# Designing a minibinder against MutT from Mycoplasmopsis felis

The surface covered by the binder was a patchwork of loops and strands on DNA mismatch repair protein MutT from Mycoplasmopsis felis, where aromatic side chains lay among polar and charged ones. The structures and all effects on binding came from computational prediction, and none was measured in a laboratory.

Target sequence: MEDVFFEGQNGTKFKYRVSIIIKNKNKILIASDPWSNYWYLPGGKVNLSESINNAIKRELKEELDLDVKLIKKHWLVESSFFNEFNKKQYHELSIIASVIPKNKEIFEKQEIITNINGHKLTLKWININELNQINFHPKFLVSKLKRKLPENVEVFTDFN

Starting binder, 75 residues: QIQPLDPDDPEIQKKMGDPEILRSMKQHLKDGDVGMSIPAVIEQLEKLLAEAREAGDEELVAAAEEVLAVARAVQ

Predicted structure:
């Protein structure tokens, strides 16, 4: 499958991804990788001709062998940023959704290490109230996750 | 926004010295998700490759060559 990709004439790259909230009581599942120094929600790029719900199901099945009962969408994040490391401008759309898992085994392990398709991830459960004590992104979610998630999709704009 | 990695950080050097972890950098390079400039990645990989060849560490040589090829292709 091919992910959604676009590069404009000026070299600006378009990215389109999903980010997934999985809760267990007051804890959420967060991820990190060897080549970044921050934590983030598990997820990934949306493929061409793939719905958001199917991208979420695919990502969770591939990374965690997790089947889901329910998917709810909460935010559309639009952002624009310059990546100083590869000298590329990015335009990104990200959907932040929550899921209810079918299978409960995911809740039994405090830490999960995966190596799928050459991607190594460390995932762990963290108390939502502790997110402000680590380098977690996106920053606006830290306060939002302490409250009831929006019933309708809200747009968050982060353009520089 | 990606936070910078320090190539001289002992933890970064340890990750680069583990062939399985090093190979995981390939996809991050393709995606632009490495917190180090491409020239710095290439420099570190060229140094690592020379050291691994001198030590006879064939697995690390193979991993470094694979990642270096990707880094040069995305430069």

At the start, the binder's first two helices gathered around target Trp35, while its N-terminal loop lay against target Asn37 and Phe85. Each step made one or two swaps in the baseline, the best binder up to that point.

## Helices 1 and 2

In step 1, with Leu22Glu, the predicted hold on the target loosened sharply. Leu22, in helix 2, had only grazed target Trp35, yet the variant could not be placed reliably on the target. The leucine may have supported the binder's own packing, a role poorly suited to a charged side chain.

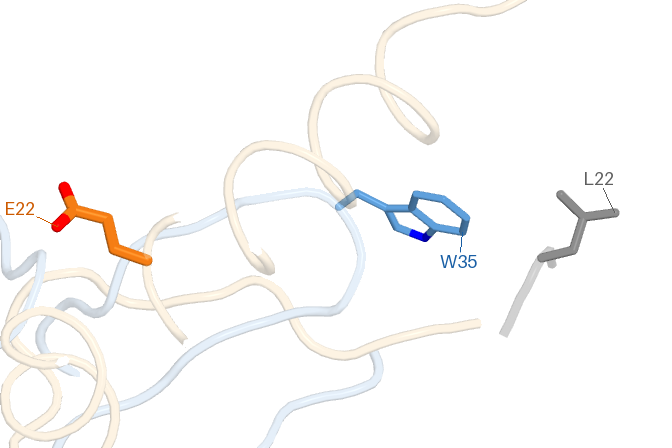
Leu22Glu is overlaid on the earlier pose near target Trp35, with the old side chain in gray, the new one in orange and the target in blue. Only one of the repeated predictions is pictured each time, with dashes for its possible hydrogen bonds; the discussion ignores those that don't recur across predictions.

For Glu20Gln, in step 2, predicted binding was lower. Glu20 in helix 2 had formed a hydrogen bond to target Asn115 and a salt bridge with target Lys120, whereas the neutral glutamine merely brushed Asn115. New hydrogen bonds from binder His28 and Gly32 apparently did not compensate.

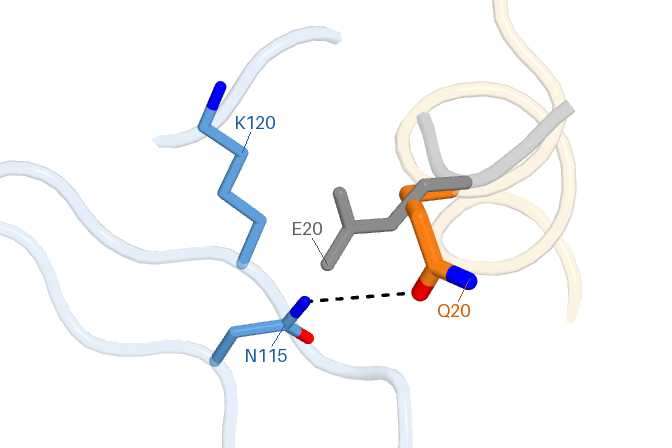
Glu20Gln is shown with target Asn115 and Lys120.

Upon Met16Leu, in step 3, the modelled complex formed about as readily. Both side chains rested against target Trp35 from helix 1, suggesting that either hydrophobic shape could serve. The baseline kept methionine.

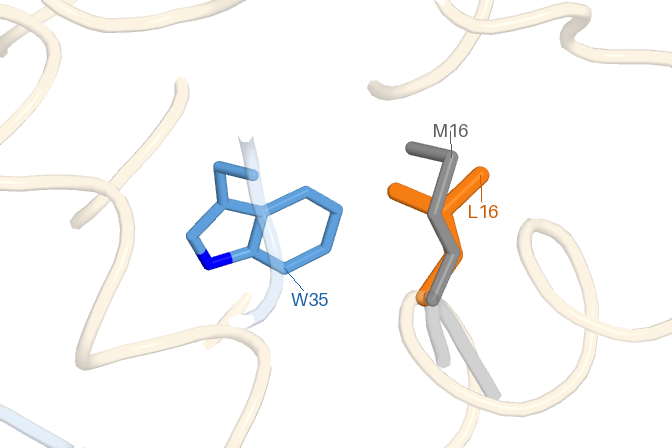
Met16Leu is shown with target Trp35.

## Helix 2 and its flanks

Step 4 combined Asp31His with Val34Tyr, and the prediction was a large decrease in binding. Asp31, at the end of helix 2, had formed a salt bridge with target Lys45, and Val34 in the following loop had lightly touched target Trp35 and Phe85. No dependable pose emerged. Lost charge, added bulk or both could have been responsible.

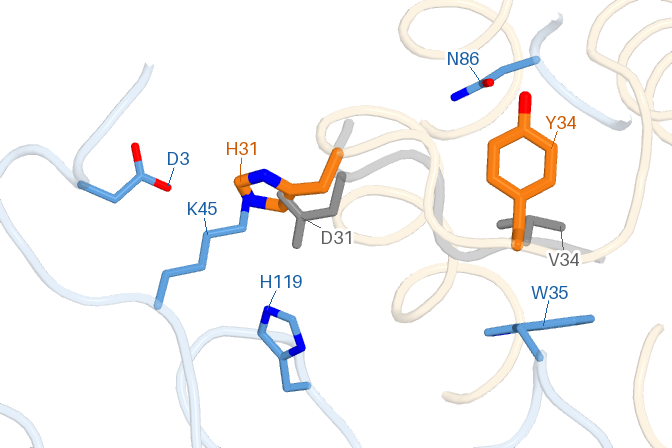
Asp31His and Val34Tyr are overlaid on the earlier pose with target Asp3, Trp35, Lys45, Asn86 and His119.

In step 5, Ser24Tyr yielded a binder predicted to grip far less firmly than the baseline. The small serine in helix 2 had hydrogen-bonded to target Trp35 while lying against target Lys120. With tyrosine, the binder's placement became uncertain, probably because the site lacked room for a ring.

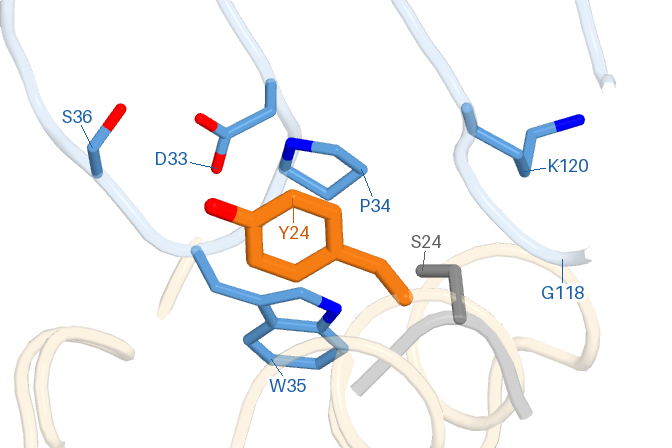
Ser24Tyr is overlaid on the earlier pose among target residues including Trp35, Gly118 and Lys120.

The Lys15Leu and Gly35Val swaps of step 6 seemed to hurt predicted binding greatly. Binder Lys15, in helix 1, had hydrogen-bonded to the backbone of target Pro34 and leaned on Pro34 and Trp35. The binder's loop residue Gly35 had skimmed target Trp35 and Phe85. Leucine could not donate that side-chain bond, and valine would restrict the loop, but without a credible pose or separate swaps the cause remained open.

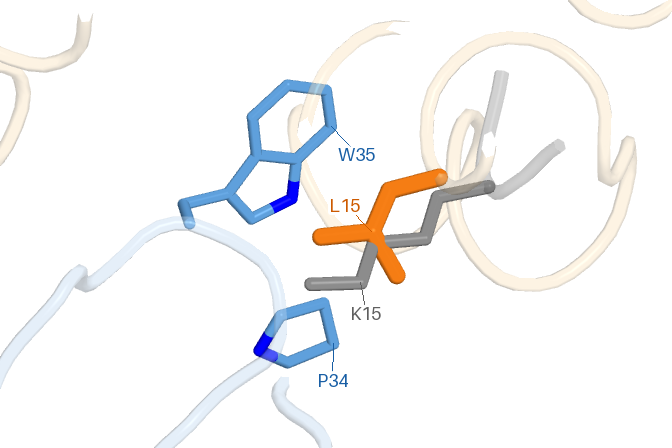
Lys15Leu is shown with target Pro34 and Trp35.

With Ser24Arg, in step 7, the computed hold loosened drastically, again leaving no trustworthy pose. Arginine could donate hydrogen bonds, but it was much longer than serine and would bring positive charge near target Lys120. Since tyrosine had fared similarly, size was the simplest shared explanation.

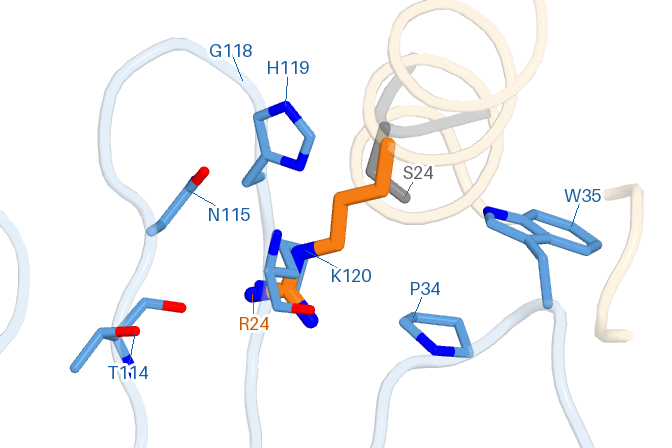
Ser24Arg is overlaid on the earlier pose among target residues including Trp35, His119 and Lys120.

For Leu22Met, in step 8, expected binding was lower. Methionine grazed target Trp35 just as leucine had, and binder Ile2 gained contact with target His137, so the contacts did not explain the decline. Together with the glutamate result, it suggested that leucine's shape mattered as well as its hydrophobicity.

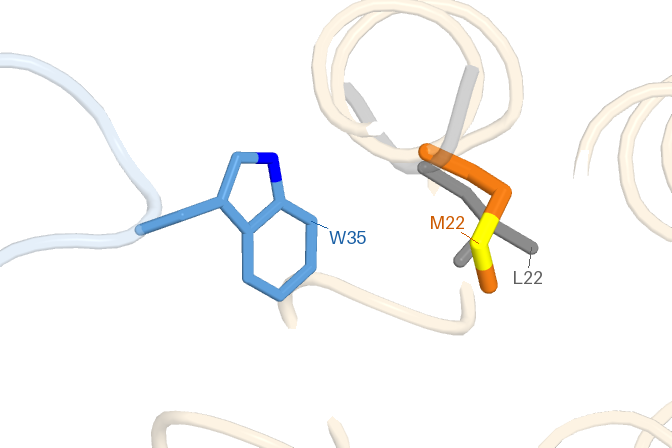
Leu22Met is shown with target Trp35.

## The binder's loops

Upon Ser37Ala, in step 9, the complex was predicted to form less readily. Either residue made only glancing contact with target Phe85, while binder Ile2 and Met36 gained packing against target His137 and Trp35, respectively. These contacts left the outcome unexplained, although the serine hydroxyl might have steadied its loop.

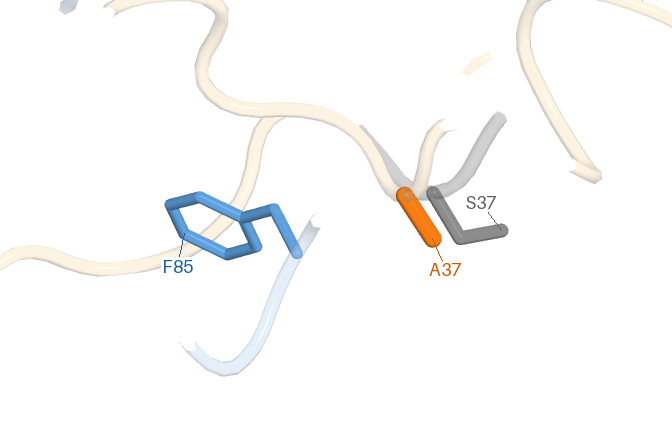
Ser37Ala is shown with target Phe85.

Step 10 paired Pro4Tyr with Gly35Lys, and computed binding decreased. Tyrosine kept the proline's packing against target Phe85 and reached Asn83, but the backbone hydrogen bond to target Asn37 disappeared. The lysine settled against target Tyr38. Elsewhere, binder Gly32 lost its backbone bond to target Asn83, and binder Asp31 came close to the like-charged target Asp3. The added packing apparently did not offset these costs, which could not be assigned to either swap alone.

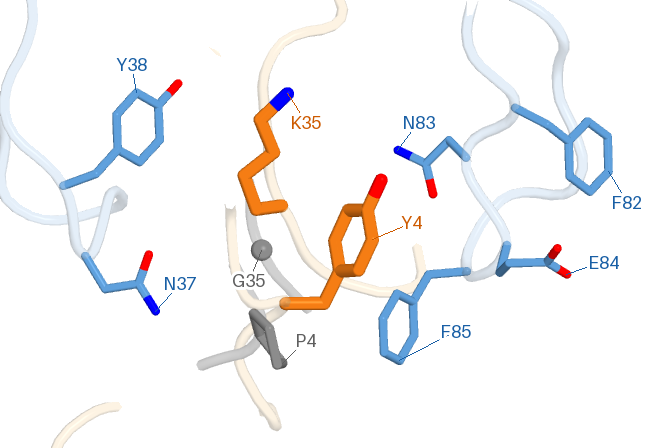
Pro4Tyr and Gly35Lys are shown with target residues including Asn37, Tyr38, Asn83 and Phe85.

## The later turns of helix 2 and beyond

In step 11, Gln27Tyr yielded a binder predicted to grip more firmly, and it became the baseline. Both residues lay against target His119, but the aromatic ring plausibly offered the histidine a broader, more rigid surface. Binder Ile2 and Gln3 also gained packing against target Asn83 and Tyr38, respectively, and binder His28 formed a hydrogen bond to target Asp33.

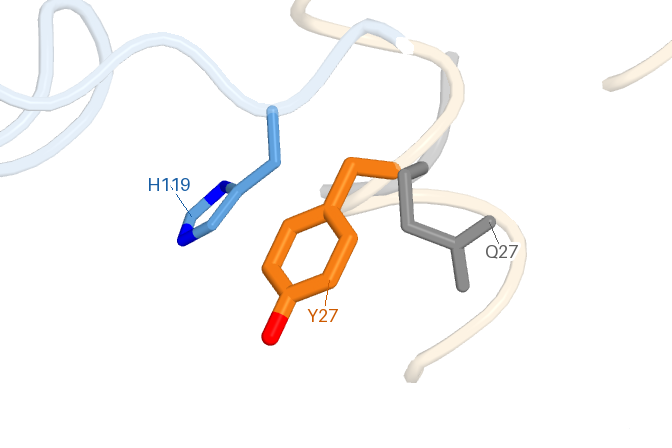
Gln27Tyr is shown with target His119.

The Lys30Glu and Gln44Leu swaps of step 12 seemed to help predicted binding, and both were carried forward. Lys30 in helix 2 had made no persistent target contact, whereas glutamate lightly touched target Phe5 and Lys45. Position 44, in helix 3, lacked lasting contact before and after. Removing a positive charge near Lys45 may have eased repulsion, and leucine may have stabilized its helix, but neither swap was tested alone.

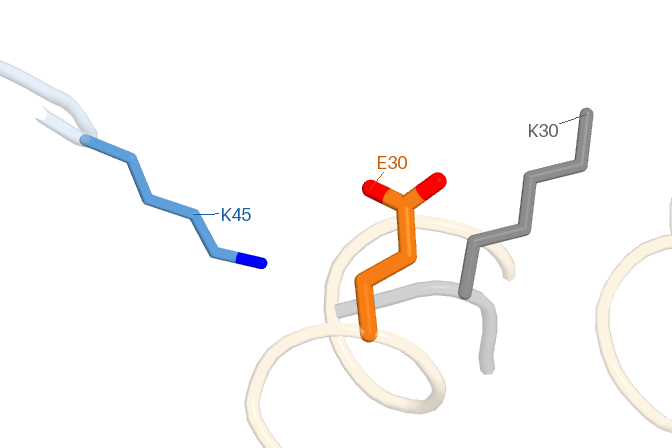
Lys30Glu is shown with target Lys45.

With Asp31Ala and Asp33Ile, in step 13, the modelled hold loosened markedly. Binder Asp31 had made a salt bridge with target Lys45 and a backbone hydrogen bond to target Lys15; alanine only skimmed target Lys15 and Tyr90. At binder position 33, faint contact with target Tyr38 and Asn83 gave way to faint contact with target Lys15. Removing acidic groups beside these lysines was a likely cause, though each swap's share was unknown.

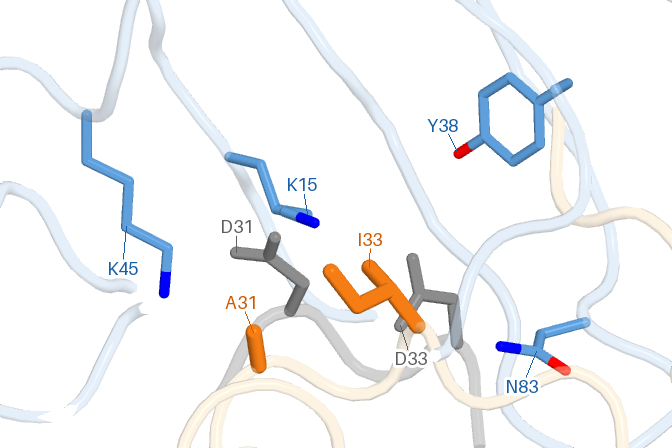
Asp31Ala and Asp33Ile are shown with target Lys15, Tyr38, Lys45 and Asn83.

For Met25Phe, in step 14, predicted binding was higher, and the swap entered the baseline. Phenylalanine packed against target Trp35 from helix 2, as methionine had. With the partner unchanged, the gain presumably reflected a better fit between the rigid ring and the tryptophan.

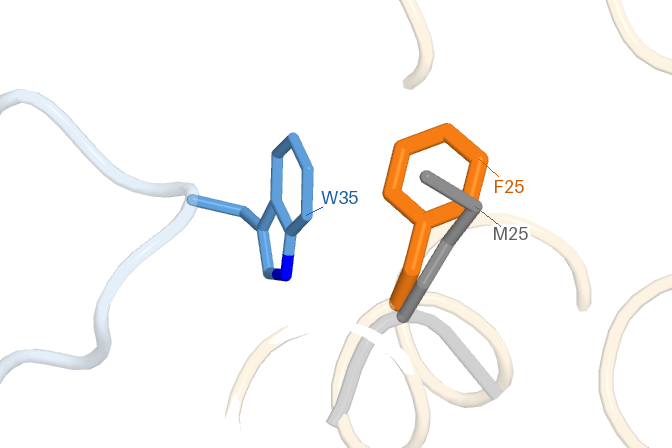
Met25Phe is shown with target Trp35.

## Helices 2 and 3 and the C-terminus

Upon Ile38His, in step 15, the computed complex formed less readily. The isoleucine in helix 3 had brushed target Asn86, while histidine made no lasting contact. The binder's N-terminus gained backbone hydrogen bonds, but its Ile2 left target Phe85, its His28 lost packing against target Asp33, and its Gly32 lost the bond to target Asn83. Such scattered changes suggested that the binder had shifted.

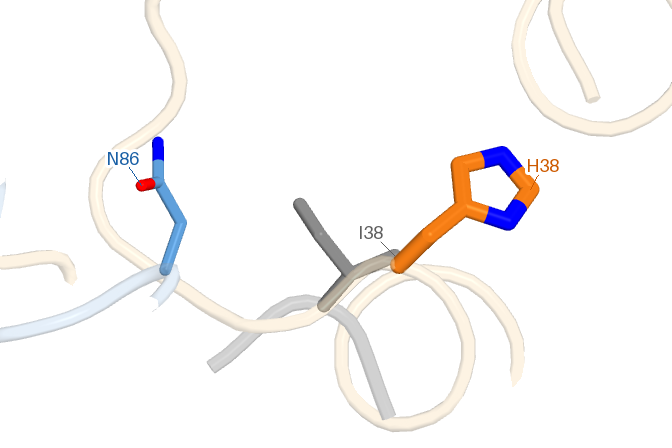
Ile38His is shown with target Asn86.

The prediction for His28Tyr, in step 16, was a decrease in binding. Histidine in helix 2 had packed against target Asp33 and Trp35 and hydrogen-bonded to the aspartate. Of these partners, tyrosine kept only Trp35, and binder Ile2 also lost contact with target Phe81. The smaller ring, with its nitrogen donor, probably suited the aspartate better.

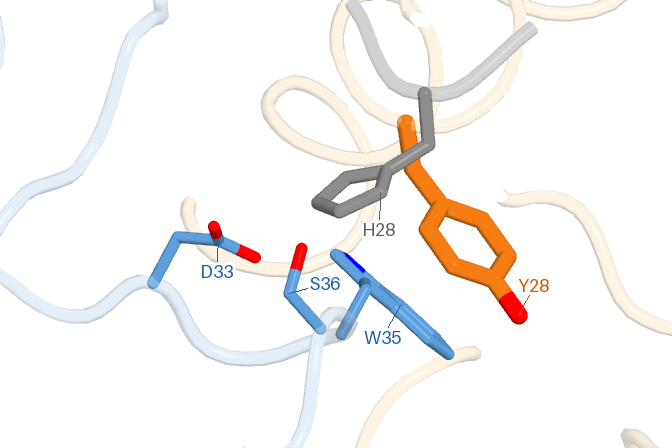
His28Tyr is shown with target Asp33, Trp35 and Ser36.

In step 17, Glu30Met and Gln75Glu yielded a binder expected to grip about as firmly, and the baseline was retained. Glu30 had by then formed a salt bridge with target Lys45, which methionine merely grazed. The C-terminal residue lightly touched target Lys88 in either form. The salt bridge therefore appeared dispensable, unless the new terminal glutamate offset its loss.

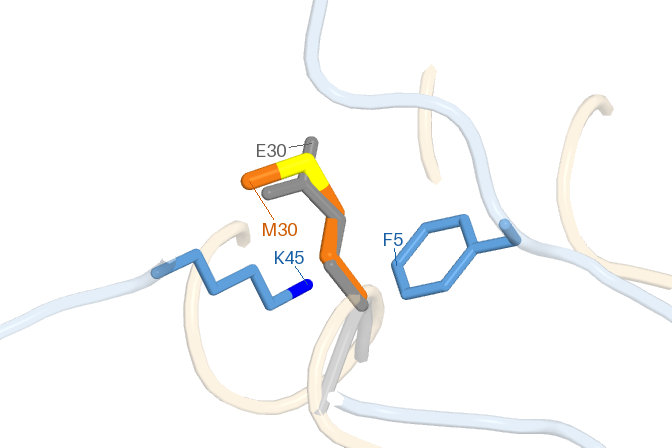
Glu30Met is shown with target Phe5 and Lys45.

## The interface as a whole

The best design came from step 14 and carried Met25Phe, Gln27Tyr, Lys30Glu and Gln44Leu. It was predicted to bind far better than the starting design, with a confidently modelled interface.

Final binder: QIQPLDPDDPEIQKKMGDPEILRSFKYHLEDGDVGMSIPAVIELLEKLLAEAREAGDEELVAAAEEVLAVARAVQ

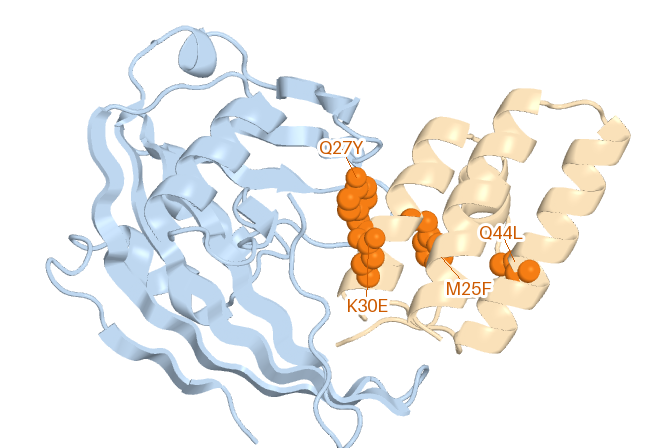
The final complex is shown with the target in pale blue, the binder in pale orange and the changed side chains as orange spheres.

The predictions favored a hydrophobic cradle around target Trp35, built from binder Leu5, Ile21, Phe25 and methionine or leucine at position 16. Beside it, they favored a small hydrogen-bonding serine at binder position 24, histidine at 28 facing target Asp33, and tyrosine at 27 against target His119. The target's Lys120 was best met by an acidic residue at binder position 20. Paired swaps suggested, less conclusively, keeping binder Asp31 near target Lys45, keeping binder Lys15 by target Pro34, and avoiding lysine at binder position 30.

The predictions disfavored bulk at binder position 24, loss of the acidic partners at 20 and 31, and the swaps tried in the loop after helix 2, whose backbone bonded to target Asn83. They also favored retaining binder Leu22, Ser37 and Ile38, even though these residues scarcely touched the target.